Designing a minibinder against VapD

The starting design is a 76-residue helical minibinder, modelled with its third and fourth helices lying against a helix of the virulence-associated protein VapD from Sharpea azabuensis. All structures here are computed, and every gain or loss in binding reflects a model's assessment of the interface rather than a measurement.

Target sequence: MSRKYLNFDLDTKALQEWYPDGDWHNAYMDIRRYLEEHGFEHRQGSGYISRKNLNLLQATVIVQRMAREYLWLQPCLKELDVTNVGKTVSLNEAVSDAHDERMQEIMTSQKRRLK

Starting design: SEPTFEELARALGVDDSEEAREFADILAAILEEAIREGSISPSEGRAIFRSAVRMFQRGEITEDDLGDLPEVLREN

In silico complex, binder last:
Amino acid sequence: MSRKYLNFDLDTKALQEWYPDGDWHNAYMDIRRYLEEHGFEHRQGSGYISRKNLNLLQATVIVQRMAREYLWLQPCLKELDVTNVGKTVSLNEAVSDAHDERMQEIMTSQKRRLK
Amino acid sequence: SEPTFEELARALGVDDSEEAREFADILAAILEEAIREGSISPSEGRAIFRSAVRMFQRGEITEDDLGDLPEVLREN
């Protein structure tokens, strides 16, 4: 069982037709609020990652409940995908390693030119 | 009237395999208990049943995944 990453894409023309309030942009905040209340954290764009490990069926139930709450969701949804998230590994140290080696290489090249 | 889980199972073709039939029976029992507890409505139960059976038939989930279902059903 892994963490789940949800990604969605809405049809803005459909939102203008189906979203019940005057500002259809609020649909994005409605989804964010719902998902953050139900075990997901917002990432960049329309991506959300589960705080805990979930299986696919658990994620499906959460999404289905959201669709029951927001009747505008189904007609406005272009895509809603779930992805299994593997182990997260930081690459910050790898970037630092490369930077340090590249700077050393540049300095060595410049030292040769001066001599 | 709205279909029973047994009627949904037949409509989804689970009788074609013993494994799919067993999955559907276990799932129905979990959902019936959740409905009895008031954790979900019958309508919610039917949507979950259809999705889960289709996912099972496509090999996307297994029977073992049903063990964690009651927890999410009870969350508000």
């Amino acid at each position: 069982m892994s963490r789940k990453y949800l990604n969605f894409d809405l049809d803005t023309k459909a939102l203008q037709e189906w979203y019940p309030d005057g500002d259809w942009h609020n649909a994005y905040m409605d989804i964010r609020r719902y998902l953050e209340e139900h075990g997901f954290e917002h990432r960049q764009g329309s991506g959300y990652i589960s705080r805990k490990n979930l299986n696919l069926l658990q994620a499906t139930v959460i999404v289905q409940r959201m669709a029951r709450e927001y009747l505008w969701l189904q007609p406005c949804l272009k895509e809603l995908d779930v992805t299994n998230v593997g182990k997260t590994v930081s690459l910050n140290e790898a970037v630092s390693d490369a930077h340090d080696e590249r700077m050393q290489e540049i300095m060595t090249s410049q030292k040769r030119r001066l001599k | 009237s709205e279909p029973t889980f047994e009627e949904l199972a037949r409509a989804l073709g689970v009788d074609d395999s013993e494994e799919a039939r067993e999955f559907a029976d276990i799932l129905a029992a979990i959902l019936e208990e959740a409905i009895r507890e008031g954790s979900i409505s019958p309508s919610e139960g039917r949507a979950i049943f259809r999705s889960a059976v289709r996912m099972f038939q496509r090999g996307e989930i297994t029977e073992d995944d049903l063990g964690d279902l009651p927890e999410v059903l009870r969350e508000n």

The middle of the interface is largely hydrophobic. Binder residues I48, A52, M55, I61, L69, V72 and L73 cover the target's L56, L57, T60, V61 and I62. Polar contacts surround them: binder E44 forms a salt bridge with target R65, binder S41 and S43 hydrogen bond to target R68, and binder S51 to target Q64. Each mutant is made from the working design, the best one so far.

The first mutant combines I48Y and M55Q, and is predicted to diminish binding. In helix 3, I48 rests on target V61 and M55 on target L56 and T60. Both replacements add polarity to this patch, and tyrosine adds bulk. The model cannot place the mutant reliably, however, so neither change can be singled out.

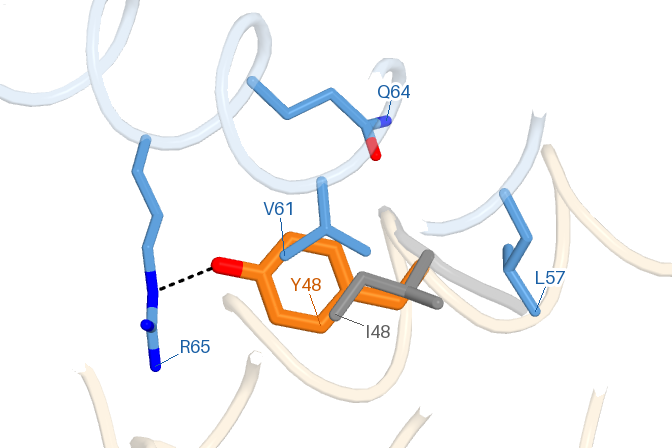
I48Y near target L57, V61, Q64 and R65, with the old side chain in gray, the new one in orange and target residues in blue. These views use one predicted model apiece and draw its polar contacts as dashes; the description keeps to bonds found in a majority of the models.

E44D makes the design less likely to bind, by the model. From helix 3, the glutamate pairs with target R65 and lies against target R68. Aspartate keeps the charge but is one methylene shorter, which suggests that reach matters, although no trustworthy arrangement of the complex emerges to confirm it.

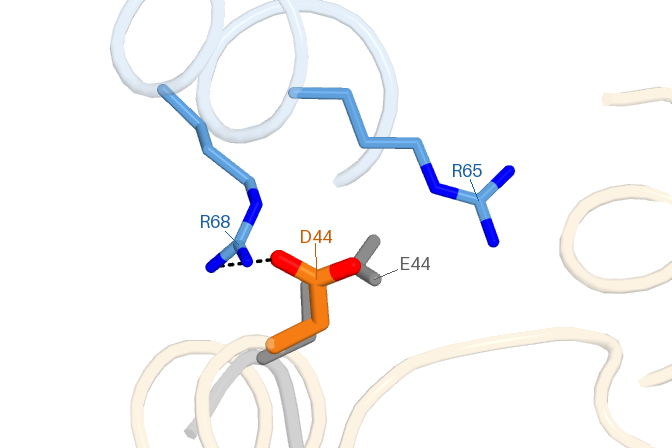
E44D beside target R65 and R68.

Together, E6A and I40L are predicted to boost binding, and both enter the working design. Position 6, in helix 1, has no consistent contact with the target, while loop position 40 only grazes target R65 before and after. Binder S41 even loses its hydrogen bond to target R68. The contacts do not explain this gain.

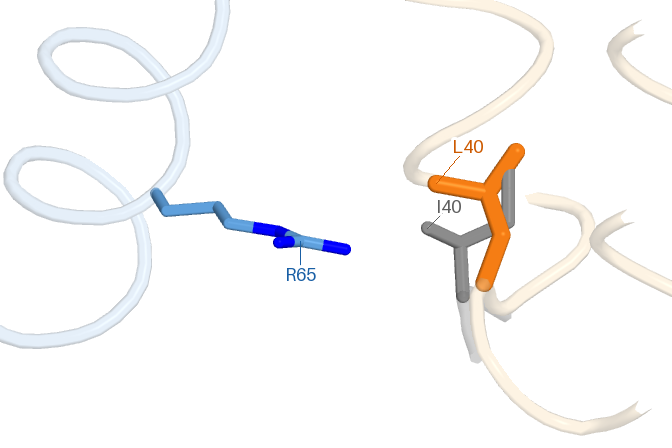
I40L next to target R65.

With I48F and I61L, predicted binding diminishes. The phenylalanine spreads from target V61 onto L57 and T60, and loop residue 61 moves from target L56 to L57. Meanwhile binder A52 loses target L57, and binder V72 loses target V61. The new side chains may be displacing their neighbours, and neither is kept.

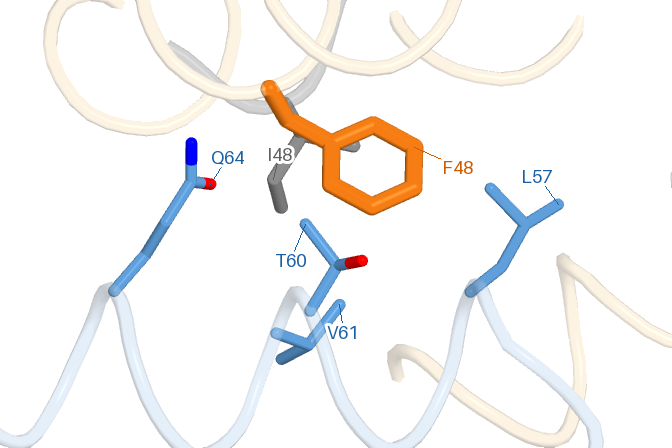
I48F among target L57, T60, V61 and Q64.

The mutant carrying E44I and L69F is far less likely to bind, by the model. Isoleucine touches target Q64 and R65 but cannot form the salt bridge. In helix 4, F69 keeps target L57 and adds V61, which binder L73 gives up. Lost charge pairing and crowding are both plausible causes.

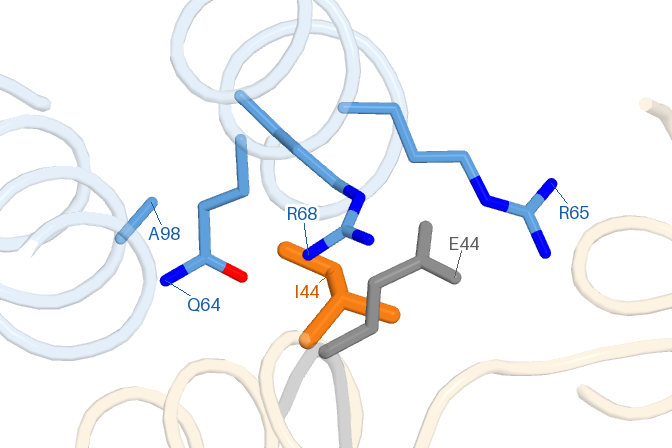
E44I with target Q64, R65, R68 and A98, the old binder laid onto the new pose.

Pairing L40F with I48F leaves predicted binding about the same, and the working design stands. F40 reaches target V61 and R65, and F48 again covers target L57, T60 and V61. The binder shifts, gaining a salt bridge from E44 to target R68, while its A52 loses target L57 and its D65 loses target N55. The gains and losses appear to cancel.

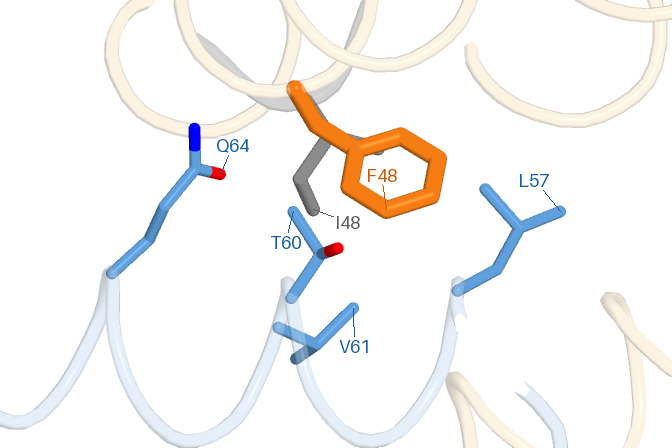
I48F alongside target L57, T60, V61 and Q64.

D68E and L69A, neighbours in helix 4, are predicted to diminish binding sharply. Residue 68 trades a backbone hydrogen bond with target Q58 for contact with target M1. Alanine hardly reaches target L57, where the leucine sits snugly, and binder A52 loses that residue too. Uncovering a hydrophobic side chain is a likely cost, though the two changes are not tested separately.

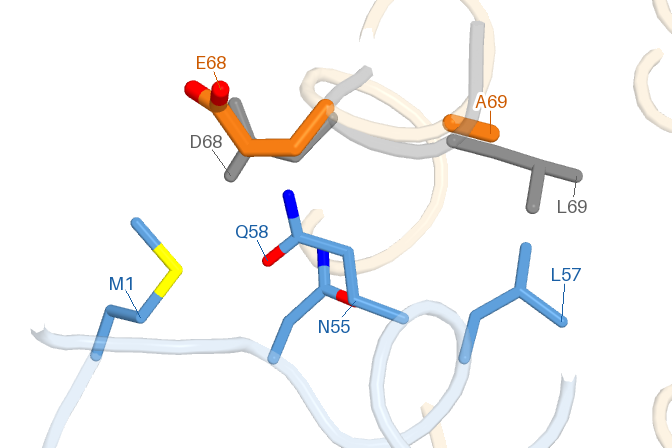
D68E and L69A with target M1, N55, L57 and Q58, the old binder superimposed on the new pose.

Combining E44D with L73A makes binding much less likely, by the model, which finds no dependable placement for the binder. The changes shorten both the acid that pairs with target R65 and the helix 4 side chain that meets target V61. The drop is larger than for E44D alone, hinting that the leucine contributes, although the two mutants come from slightly different designs.

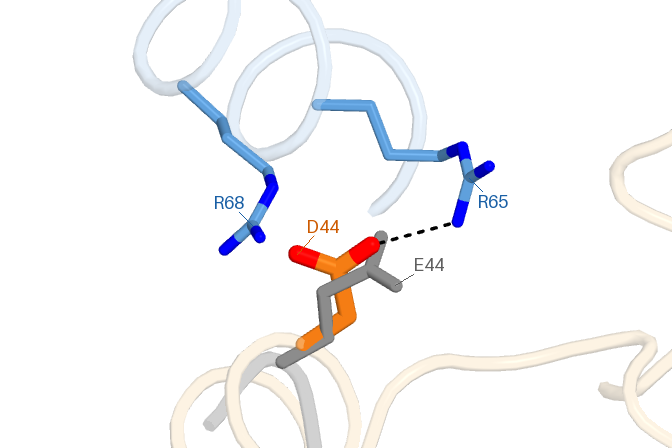
E44D near target R65 and R68.

On its own, I61E is predicted to diminish binding. The isoleucine leans from its loop onto target L56, whereas glutamate finds no lasting partner. Binder E60 and T62 pick up target L56 and L57, respectively, but helix 4 loses contacts with target L57, Q58 and I62. A charged side chain seems a poor cover for this leucine.

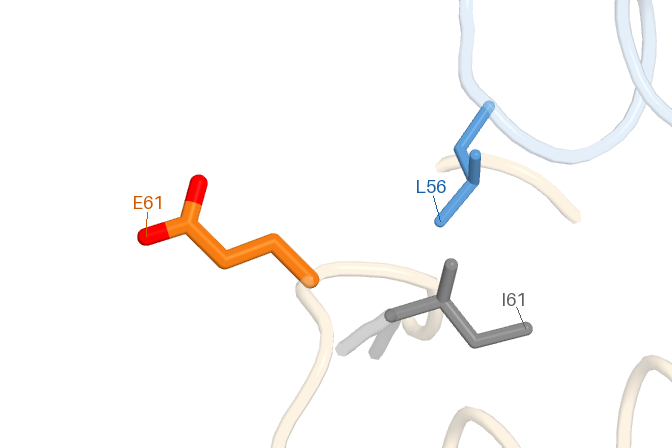
I61E beside target L56.

V72F makes the design more likely to bind, by the model, and is carried forward. From helix 4, the ring meets the same target residues as valine: Q58, V61 and I62. Binder residues 72 and 73 lose their backbone hydrogen bonds with target R65, binder N76 gains one, and binder L73 leaves target V61. The benefit probably comes from a larger side chain filling the same patch more completely.

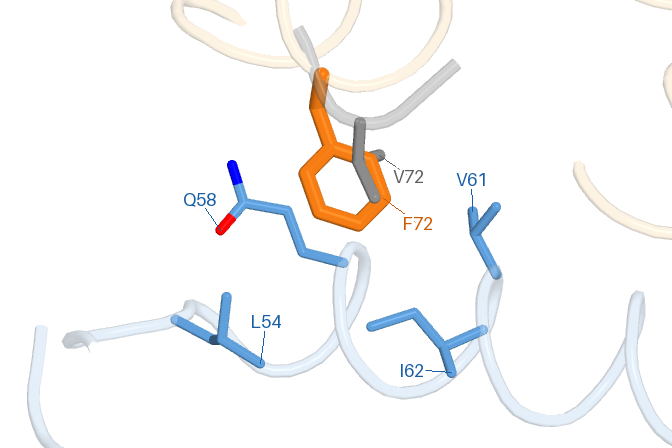
V72F among target L54, Q58, V61 and I62.

L40I with F72V is predicted to diminish binding greatly. These changes restore the starting sequence except for A6. Valine still touches target Q58, V61 and I62, and some earlier contacts return, but binder S39 and N76 lose backbone hydrogen bonds with target R65. The result agrees with the value of F72, without isolating the role of position 40, which stays at the fringe of target R65.

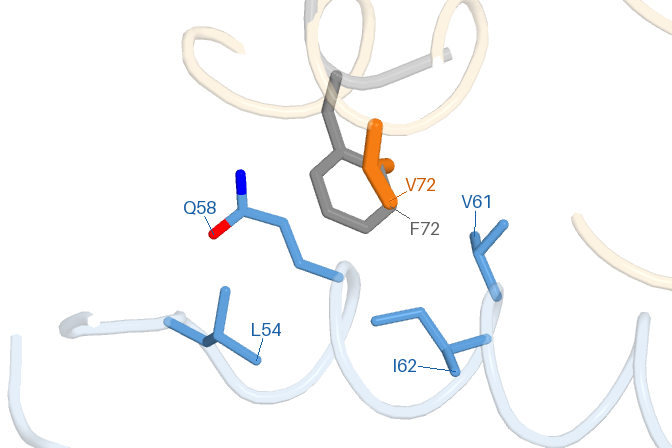
F72V with target L54, Q58, V61 and I62.

Made alone, I48Y leaves the design far less likely to bind, by the model. Tyrosine extends from target V61 to L57 and T60, and even hydrogen bonds to the backbone of target L57. Yet binder A52 loses target L57, as it does in both mutants containing F48. An aromatic ring may be too bulky for close packing here, whatever new contacts it makes.

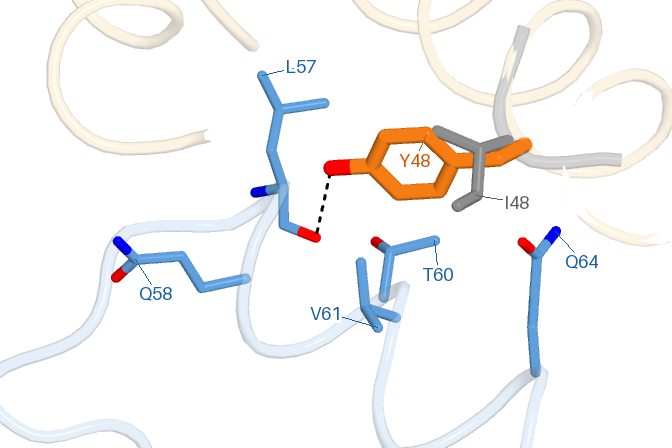
I48Y amid target L57, Q58, T60, V61 and Q64.

S39L and D68P are predicted to boost binding, and the pair joins the working design. Loop residue 39 keeps its backbone hydrogen bond with target R65. In helix 4, proline settles against target M1, where aspartate only brushes target M1 and Q58. Proline also removes a charge and restricts the backbone, either of which might help, but the credit cannot be divided between the two changes.

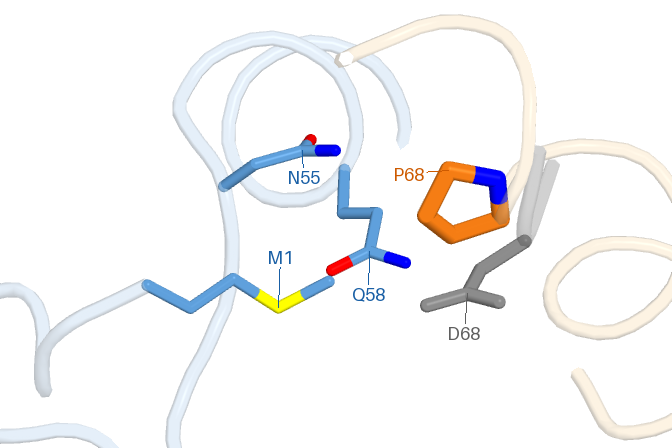
D68P near target M1, N55 and Q58.

After F72N, predicted binding diminishes steeply. The small polar amide keeps only a faint contact with target Q58 and leaves target V61 and I62. The binder shifts, with its A52 losing target L57 and its M55 losing target L56 and T60. This suggests that the ring helps seat the whole interface.

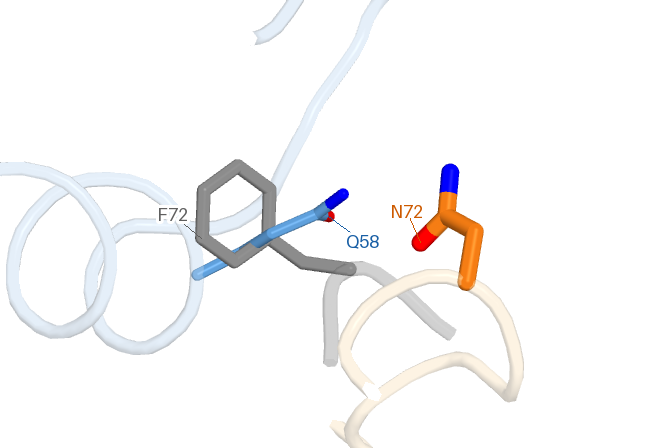
F72N beside target Q58, with the old binder overlaid on the new pose.

A mutant with E44V and N76Y is much less likely to bind, by the model. At the binder's C-terminus, tyrosine keeps the backbone hydrogen bond with target R65 and adds contacts with target H38 and I62. Valine still touches target R68, but the salt bridge to target R65 is gone. That loss is the likelier cause, since every mutant that replaces E44 fares worse.

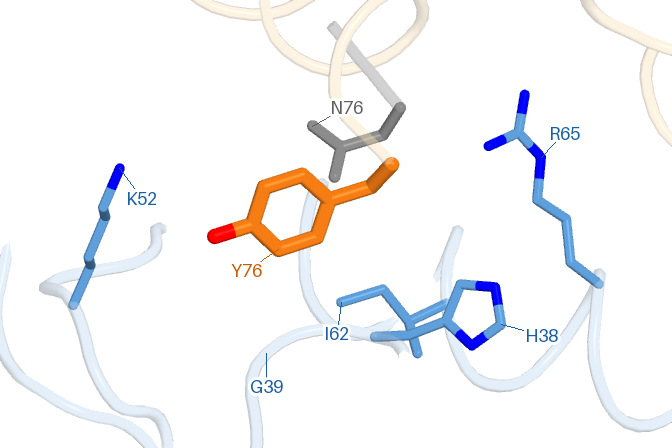
N76Y with target H38, G39, K52, I62 and R65.

D65K has little effect on predicted binding and is not adopted. This helix 4 residue keeps its backbone hydrogen bond with target N55, and the lysine also lies against that asparagine, while binder P68 loses target M1. A bond made through the backbone can survive a reversal of charge, which may explain the tolerance.

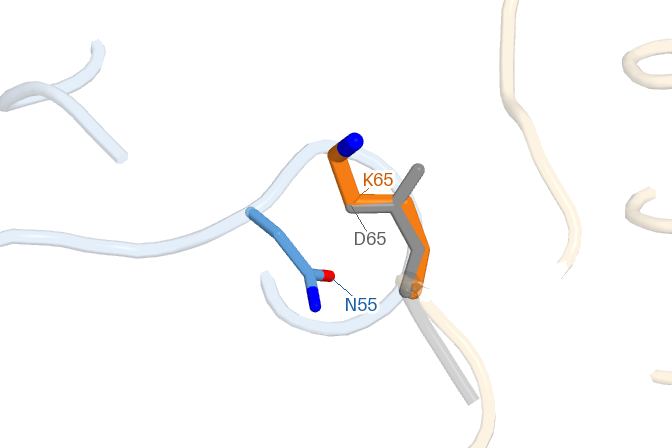
D65K next to target N55.

M55L and I61N together are predicted to diminish binding substantially. Leucine keeps target L56 but misses T60, which the longer methionine reaches, and asparagine scarcely meets target L56. Binder D64 gains contacts with target N55 and the L56 backbone, apparently too little to make up for the thinner hydrophobic cover. Either change could be responsible.

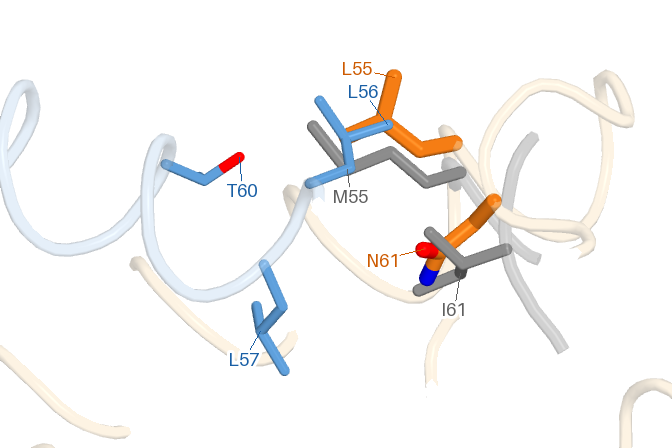
M55L and I61N around target L56, L57 and T60.

With S41P, the design is about as likely to bind as before, by the model, so serine stays. In the working design this loop serine again hydrogen bonds to target R68, whereas proline has no hydroxyl and only skims it. Binder L39 also loses its backbone bond with target R65. These peripheral hydrogen bonds seem dispensable.

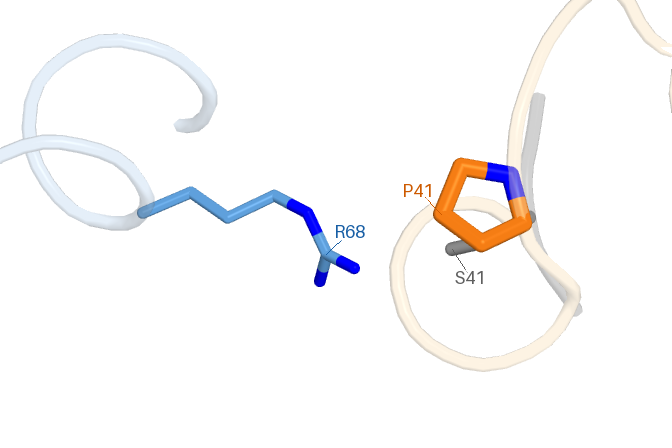
S41P beside target R68.

The best design overall carries E6A, S39L, I40L, D68P and V72F, and by the model it is far more likely to bind than the starting design, with a confidently predicted interface.

Final design: SEPTFAELARALGVDDSEEAREFADILAAILEEAIREGLLSPSEGRAIFRSAVRMFQRGEITEDDLGPLPEFLREN

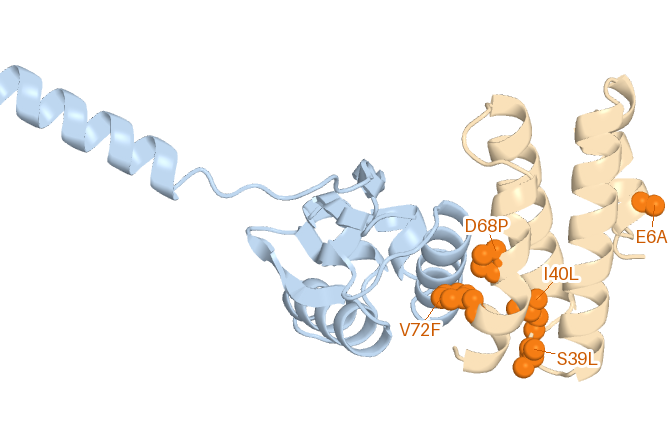
The whole final complex, with the target in pale blue, the binder in pale orange and the side chains that differ from the start as orange spheres.

The predictions favor a binder that covers the target's hydrophobic stretch from L56 to I62 with side chains sized to each spot. The clearest case is binder position 72, where phenylalanine against target Q58, V61 and I62 does better than valine and far better than asparagine. At binder position 48, which also faces target V61, they favor the more compact isoleucine. They also favor a hydrophobic I61 on target L56 and, on the evidence of paired changes only, keeping binder M55, L69 and L73.

Among the polar contacts, the predictions favor glutamate at binder position 44, with both the charge and the length to pair with target R65. Binder L39 with P68, and A6 with L40, are favored as pairs, while binder positions 41 and 65 tolerate the substitutions tried. The changes to avoid, by the model, are shortening or neutralizing E44, putting tyrosine at 48, and placing small or polar side chains where the binder covers the target's hydrophobic patch.